Side-chain replacements in a nanobody directed at a bacterial DUF433 domain-containing protein

A helical tyrosine was the most distinctive residue of the site on this bacterial DUF433 domain-containing protein, with several side chains of the starting nanobody gathered around it. The site also took in the target's N-terminal strand. All complexes described here were modelled, and the binding outcomes drawn from them are predictions, not measurements.

Target sequence: MIEKSYVEKREGGYWVADSRVSLDSIVYAFLEGHTAESIQQSFPVLTLEQVYGSITYYLANGESIDAYLQEQQAAFEALKDKLRRRHPQMAQRMAEIKQQRQAAQA

Starting nanobody: QVQLVESGGGLVQAGGSLRLSCAASGSISNFPLMGWYRQAPGKQRELVAAIFNDGRINYADSVKGRFTLSRDNAKNTVYLQMNSLKPEDTAVYYCNVMNGGAYWGQGTQVTVSS

Residues are numbered sequentially along each chain, without an antibody numbering scheme. The central tyrosine was target Y52, distinct from binder F52. Each variant was made from, and compared with, the parent sequence, meaning the best design up to that point.

Variant 1. F52->I altered a CDR2 phenylalanine that lay against target Y52, I55 and L59. The predicted result was that binding held steady, and the parent sequence was kept. The isoleucine only grazed those residues and target F30, while binder R56 gained a hydrogen bond to the F30 backbone. That bond may have offset the looser packing, or the ring may have contributed little.

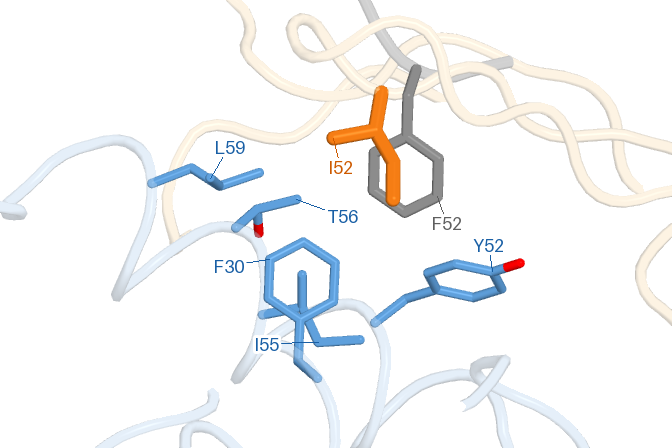
F52->I near target F30, Y52, I55, T56 and L59, with the old side chain in gray, the new one in orange and target residues in blue. In every panel, a dashed line is a polar contact in that particular model; the discussion ignores those that don't recur across predictions.

Variant 2. A102->Y + Y103->V changed adjacent CDR3 residues. A102 had formed a backbone-to-backbone hydrogen bond with target K4 and rested on Y6, and Y103 had packed against target M1 and E3. With both replacements, the expected result was a loss of binding. No reliable complex was obtained. A tyrosine may have been too bulky beside the target strand, or valine a poor substitute for the ring at 103; the pair did not separate these possibilities.

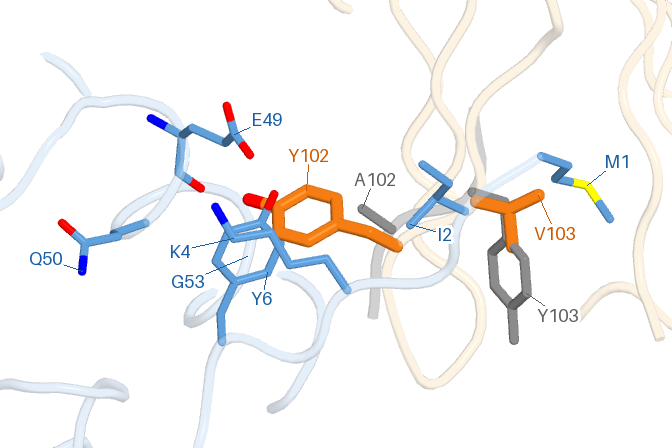
A102->Y + Y103->V laid onto the parent's pose, near target M1, I2, K4, Y6 and E49.

Variant 3. G100->V added a side chain to a CDR3 glycine whose backbone was hydrogen-bonded to target T56 and to the backbone of Y6. The computed verdict for binding was impairment, and the variant could not be placed with confidence. Glycine permits close approach and backbone angles that are unfavorable for a β-branched residue, and either property may have mattered here.

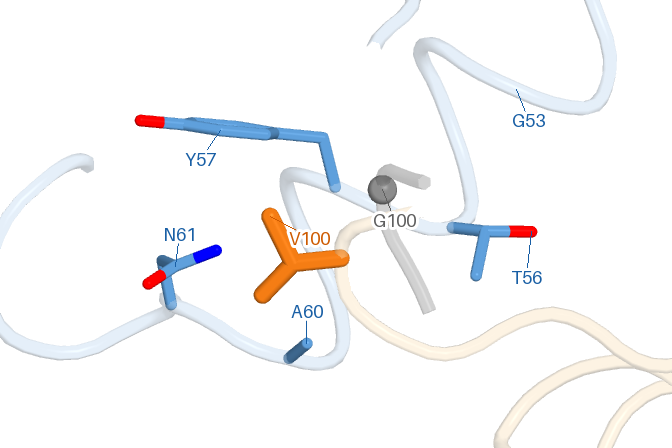
G100->V beside target G53, T56, Y57, A60 and N61.

Variant 4. F52->I + Y103->L combined replacements at the CDR2 ring that touched target Y52, I55 and L59 and the CDR3 ring that touched target M1 and E3. The pair was predicted to impair binding and gave no dependable pose. Because F52->I alone had been neutral, Y103->L was the likelier cause, although a joint effect remained possible. Hydrophobicity alone apparently did not suffice at position 103.

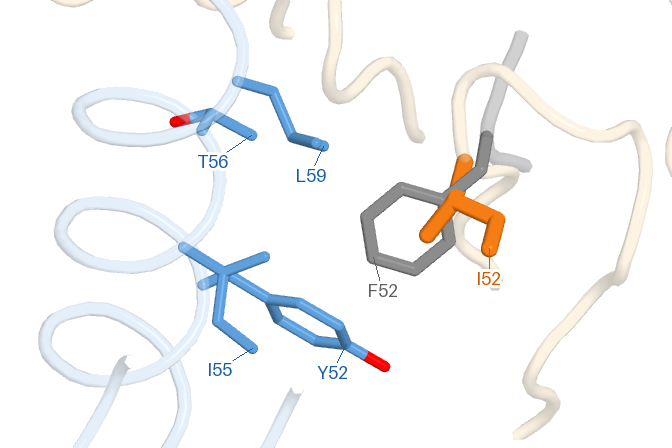
F52->I laid onto the parent's pose, near target Y52, I55, T56 and L59.

Variant 5. Y103->E put an acidic side chain in place of the tyrosine lying on target M1 and E3. Predicted binding deteriorated, and the model did not settle on a convincing arrangement. The glutamate would have removed the ring and brought a negative charge close to target E3, so repulsion was a plausible contributor.

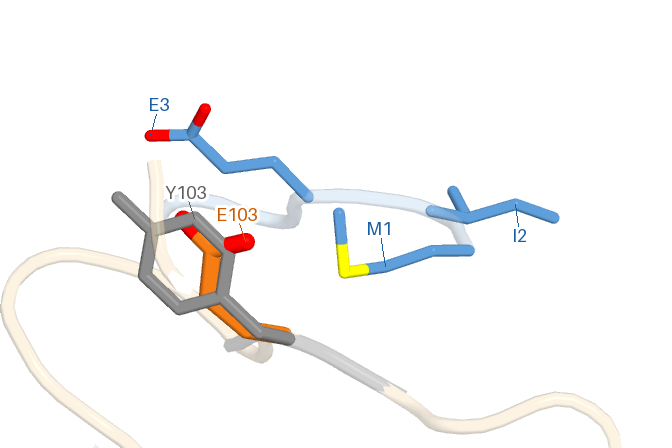
Y103->E laid onto the parent's pose, near target M1, I2 and E3.

Variant 6. P32->W + Y103->F replaced the CDR1 proline that packed on target T56 and L59 and removed the hydroxyl from the tyrosine next to target M1 and E3. Together they led to a predicted loss of binding, with no trustworthy pose. Tryptophan may have been too large to fit against the helix, or the hydroxyl may have been useful near E3. Neither replacement was tested alone.

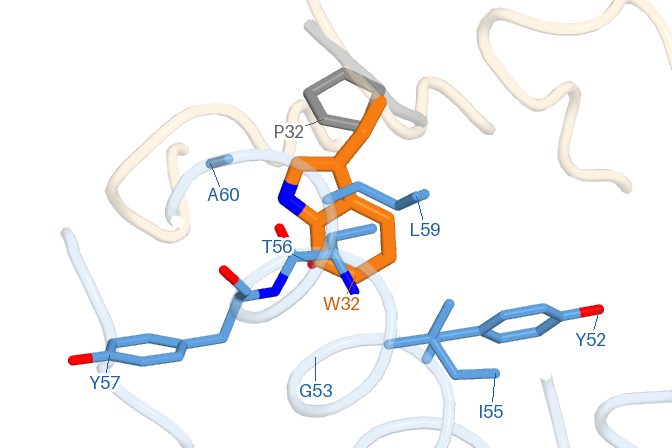
P32->W laid onto the parent's pose, near target Y52, T56, L59 and A60.

Variant 7. G100->L returned to the glycine whose backbone bonded to target Y6 and T56. When leucine was introduced, the modelled outcome was impaired binding, and the binder's position became uncertain. Leucine is not β-branched yet fared like valine, which suggested that the difficulty lay in added bulk or in the loss of glycine's flexibility.

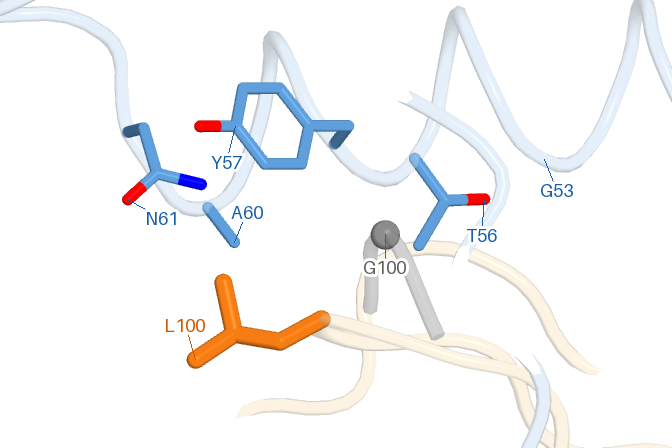
G100->L beside target G53, T56, Y57, A60 and N61.

Variant 8. L33->I exchanged a CDR1 leucine, seated on target Y52 and T56, for its isomer. This modest change was predicted to impair binding and left no well-defined complex. Size and hydrophobicity were preserved, so shape was the probable explanation: branching nearer the backbone may have spoiled the fit against the two helical residues.

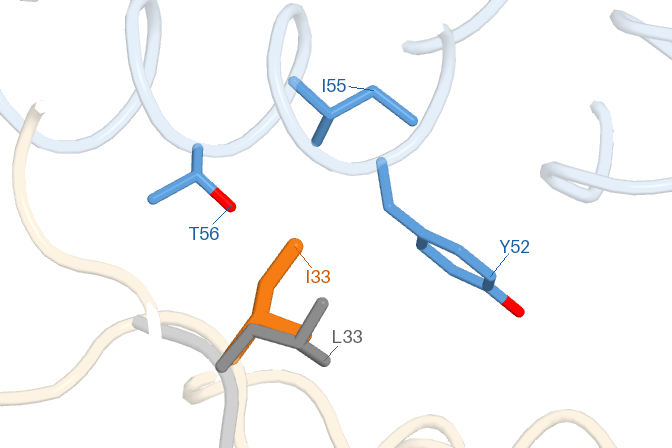
L33->I beside target Y52, I55 and T56.

Variant 9. N99->Q lengthened a CDR3 side chain that made only marginal contact with target T56, Y57, A60 and N61. Computed binding deteriorated, and no credible pose emerged. Such light contacts did not explain the result, although the asparagine may have helped to shape the loop between binder M98 and G100.

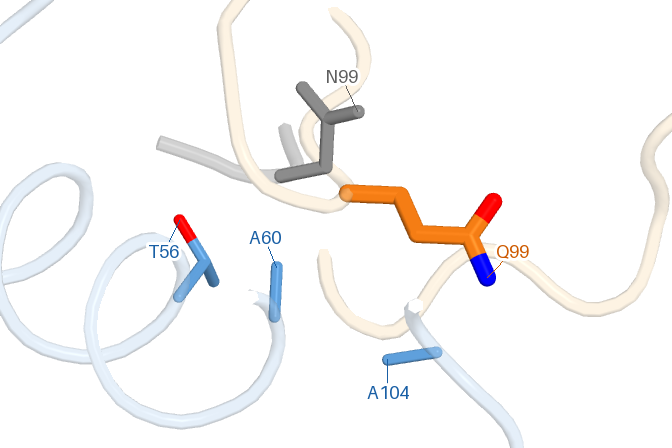
N99->Q with target T56, A60 and A104.

Variant 10. Y103->R placed a basic residue where the tyrosine had met target M1 and E3. The expected result was no change in binding, and the parent sequence was retained. The arginine merely brushed M1, and packing was lost between binder V2 and target M1 and between binder N58 and target Y52. No salt bridge appeared, but a positive charge near E3 may have been easier to accommodate than the glutamate or leucine tried earlier.

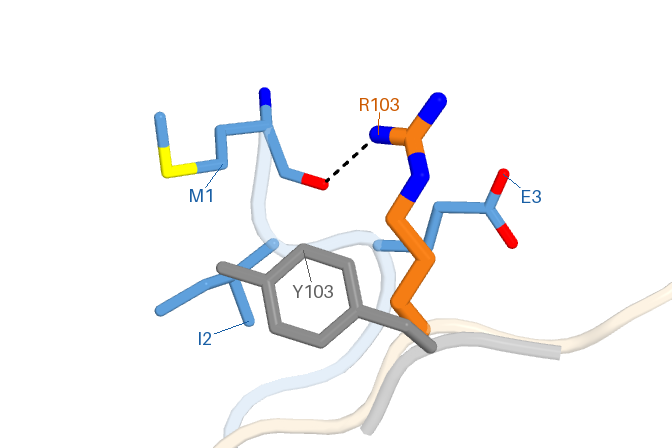
Y103->R beside target M1, I2 and E3.

Variant 11. P32->I replaced only the proline resting on target T56 and L59. The computed verdict was improved binding, and this variant became the parent sequence. The isoleucine kept both contacts and reached target A60 as well. Binder M98 gained packing on target G53, while binder V2 lost its contact with M1. A medium-sized aliphatic side chain probably covered this largely nonpolar stretch of helix more fully than proline, without the bulk of tryptophan.

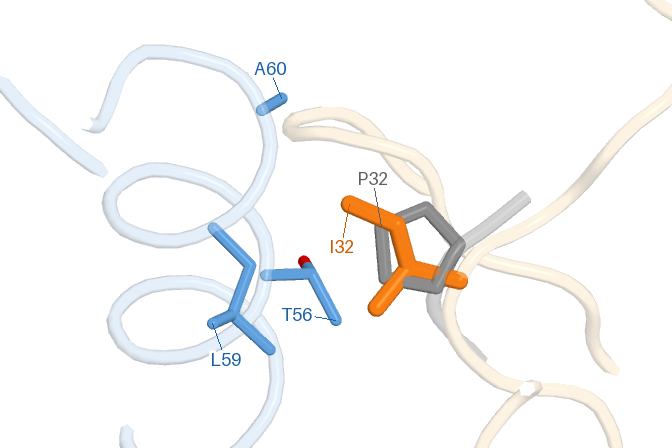
P32->I beside target T56, L59 and A60.

Variant 12. F52->N + A102->V changed the phenylalanine on target Y52, I55 and L59, together with the alanine that bonded to the target K4 backbone and touched Y6. The pair was predicted to impair binding severely, and no reliable complex was found. Asparagine would have set a polar group against a hydrophobic patch, and valine may have crowded the strand pairing. Either or both could have been responsible.

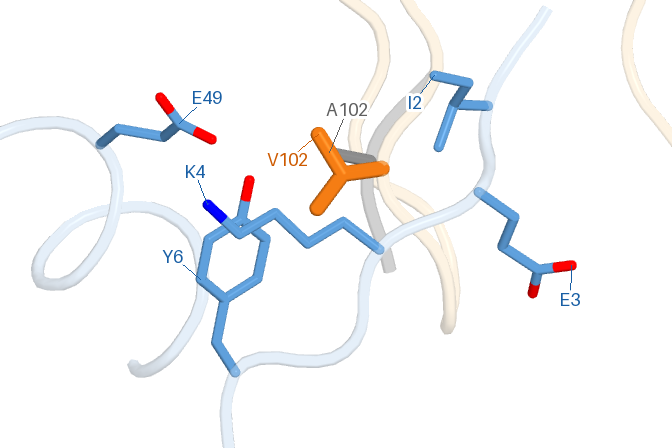
A102->V laid onto the parent's pose, near target I2, E3, K4, Y6 and E49.

Variant 13. R56->D reversed the charge of a CDR2 residue that packed on target F30. Predicted binding deteriorated sharply, and the pose could not be assigned with confidence. Arginine's long, flat-ended side chain can lie against an aromatic ring, whereas the short, anionic aspartate is poorly suited to do so. That one contact, however, may not have accounted for so large an effect.

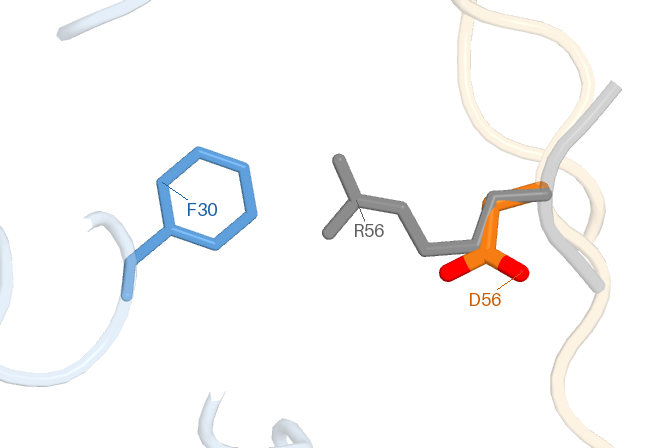
R56->D laid onto the parent's pose, near target F30.

Variant 14. A102->G removed the methyl group from the residue that paired with the target K4 backbone and packed on Y6. The result was a large predicted improvement in binding, and the replacement was carried forward with I32. The glycine kept the K4 bond but no longer packed on Y6. Binder W104 gained a backbone-to-backbone hydrogen bond with target I2 and a hydrogen bond to Y6, while binder Y103 lost one to E3. Removing the methyl probably let CDR3 settle along the target strand, consistent with the poorer showing of both variants that had enlarged position 102.

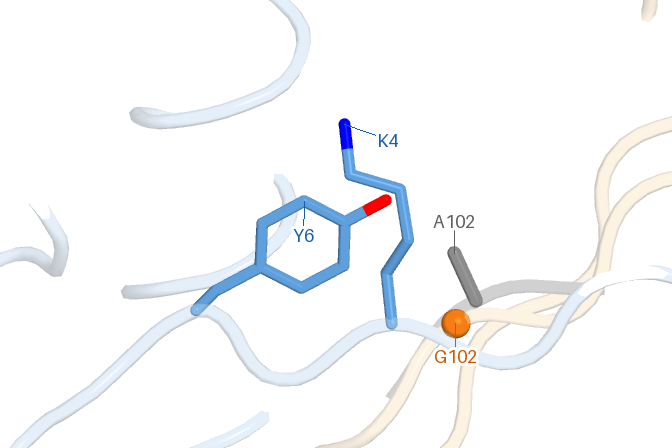
A102->G beside target K4 and Y6.

Variant 15. L33->F put an aromatic ring in place of the leucine on target Y52 and T56. The modelled verdict for binding was severe impairment, and the parent sequence stood. The phenylalanine packed on Y52 but not T56, and binder A50 lost its contact with Y52. Binder D61 was no longer close to the like charge of target E37, but this evidently did not compensate. Taken with L33->I, the result suggested a space closely matched to leucine's shape.

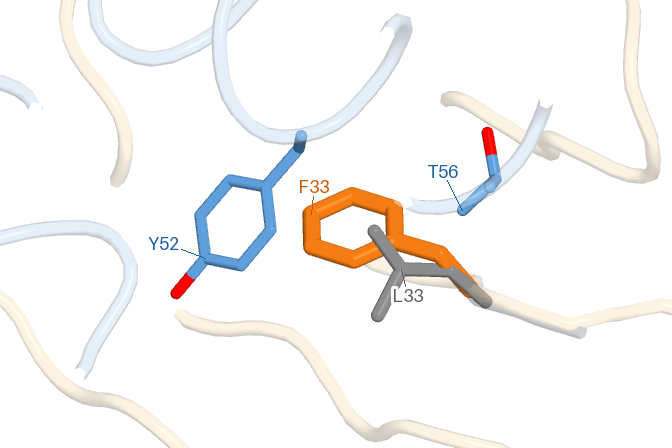
L33->F beside target Y52 and T56.

Variant 16. A50->N + F52->W enlarged two CDR2 residues, each of which packed only on target Y52 in the parent sequence. The combination was predicted to improve binding, and both replacements were retained. N50 and W52 stayed on Y52, the tryptophan also reached target I55, and binder D61 no longer lay near target E37. Broader hydrophobic coverage and reduced repulsion may both have helped, but the gain could not be assigned to either replacement alone.

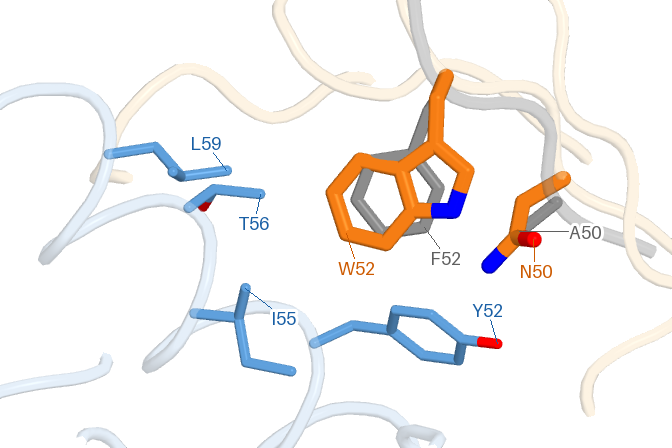
A50->N + F52->W beside target Y52, I55, T56 and L59.

Variant 17. G101->K added a long, basic side chain to a CDR3 glycine that had only skimmed target K4 and Y6. Predicted binding improved, and the replacement was kept. The lysine packed against target E3 and formed a salt bridge with it, the likely source of the gain. Unlike the glycines on either side, this position apparently had room for a large side chain.

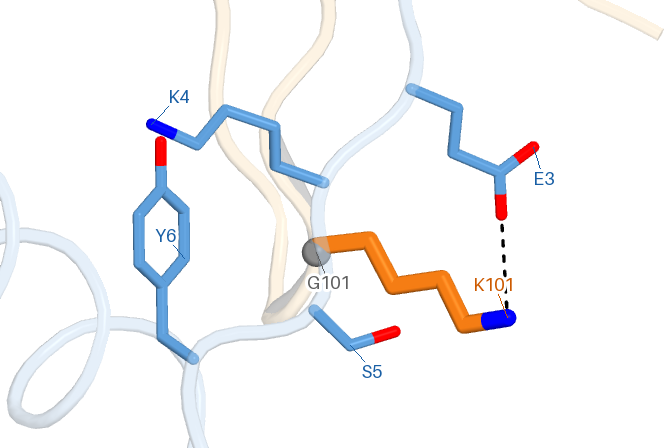
G101->K beside target E3, K4, S5 and Y6.

Variant 17 was the best design overall, carrying P32->I + A50->N + F52->W + G101->K + A102->G. Its predicted binding was far better than that of the starting nanobody, and its interface was modelled with confidence.

Final nanobody: QVQLVESGGGLVQAGGSLRLSCAASGSISNFILMGWYRQAPGKQRELVANIWNDGRINYADSVKGRFTLSRDNAKNTVYLQMNSLKPEDTAVYYCNVMNGKGYWGQGTQVTVSS

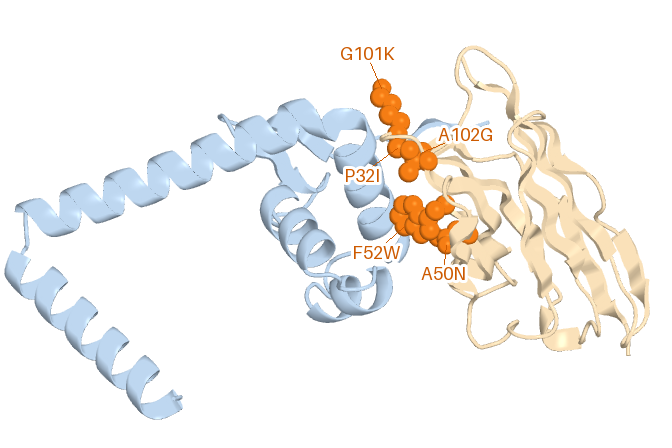
The whole final complex, with the target in pale blue, the binder in pale orange and side chains that differ from the start as orange spheres.

On the target helix, the predictions favored closely fitted, mostly hydrophobic packing: a medium-sized aliphatic residue at binder position 32 over T56, L59 and A60, leucine at 33 against Y52 and T56, and the N50 and W52 pair around target Y52. Binder M98 and the framework contacts of L47 with target L48 and Y52 and of R45 with target E49 persisted, but were not tested.

Along the target's N-terminal strand, the predictions favored backbone pairing, with glycine at binder position 102 bonding to K4 and W104 bonding to I2. They also favored glycine at 100 against the helix, lysine at 101 opposite target E3, and tyrosine at 103, where arginine was tolerated. They argued against bulk at 100 or 102, a reshaped side chain at 33, glutamine for binder N99, and acidic residues at binder positions 56 and 103.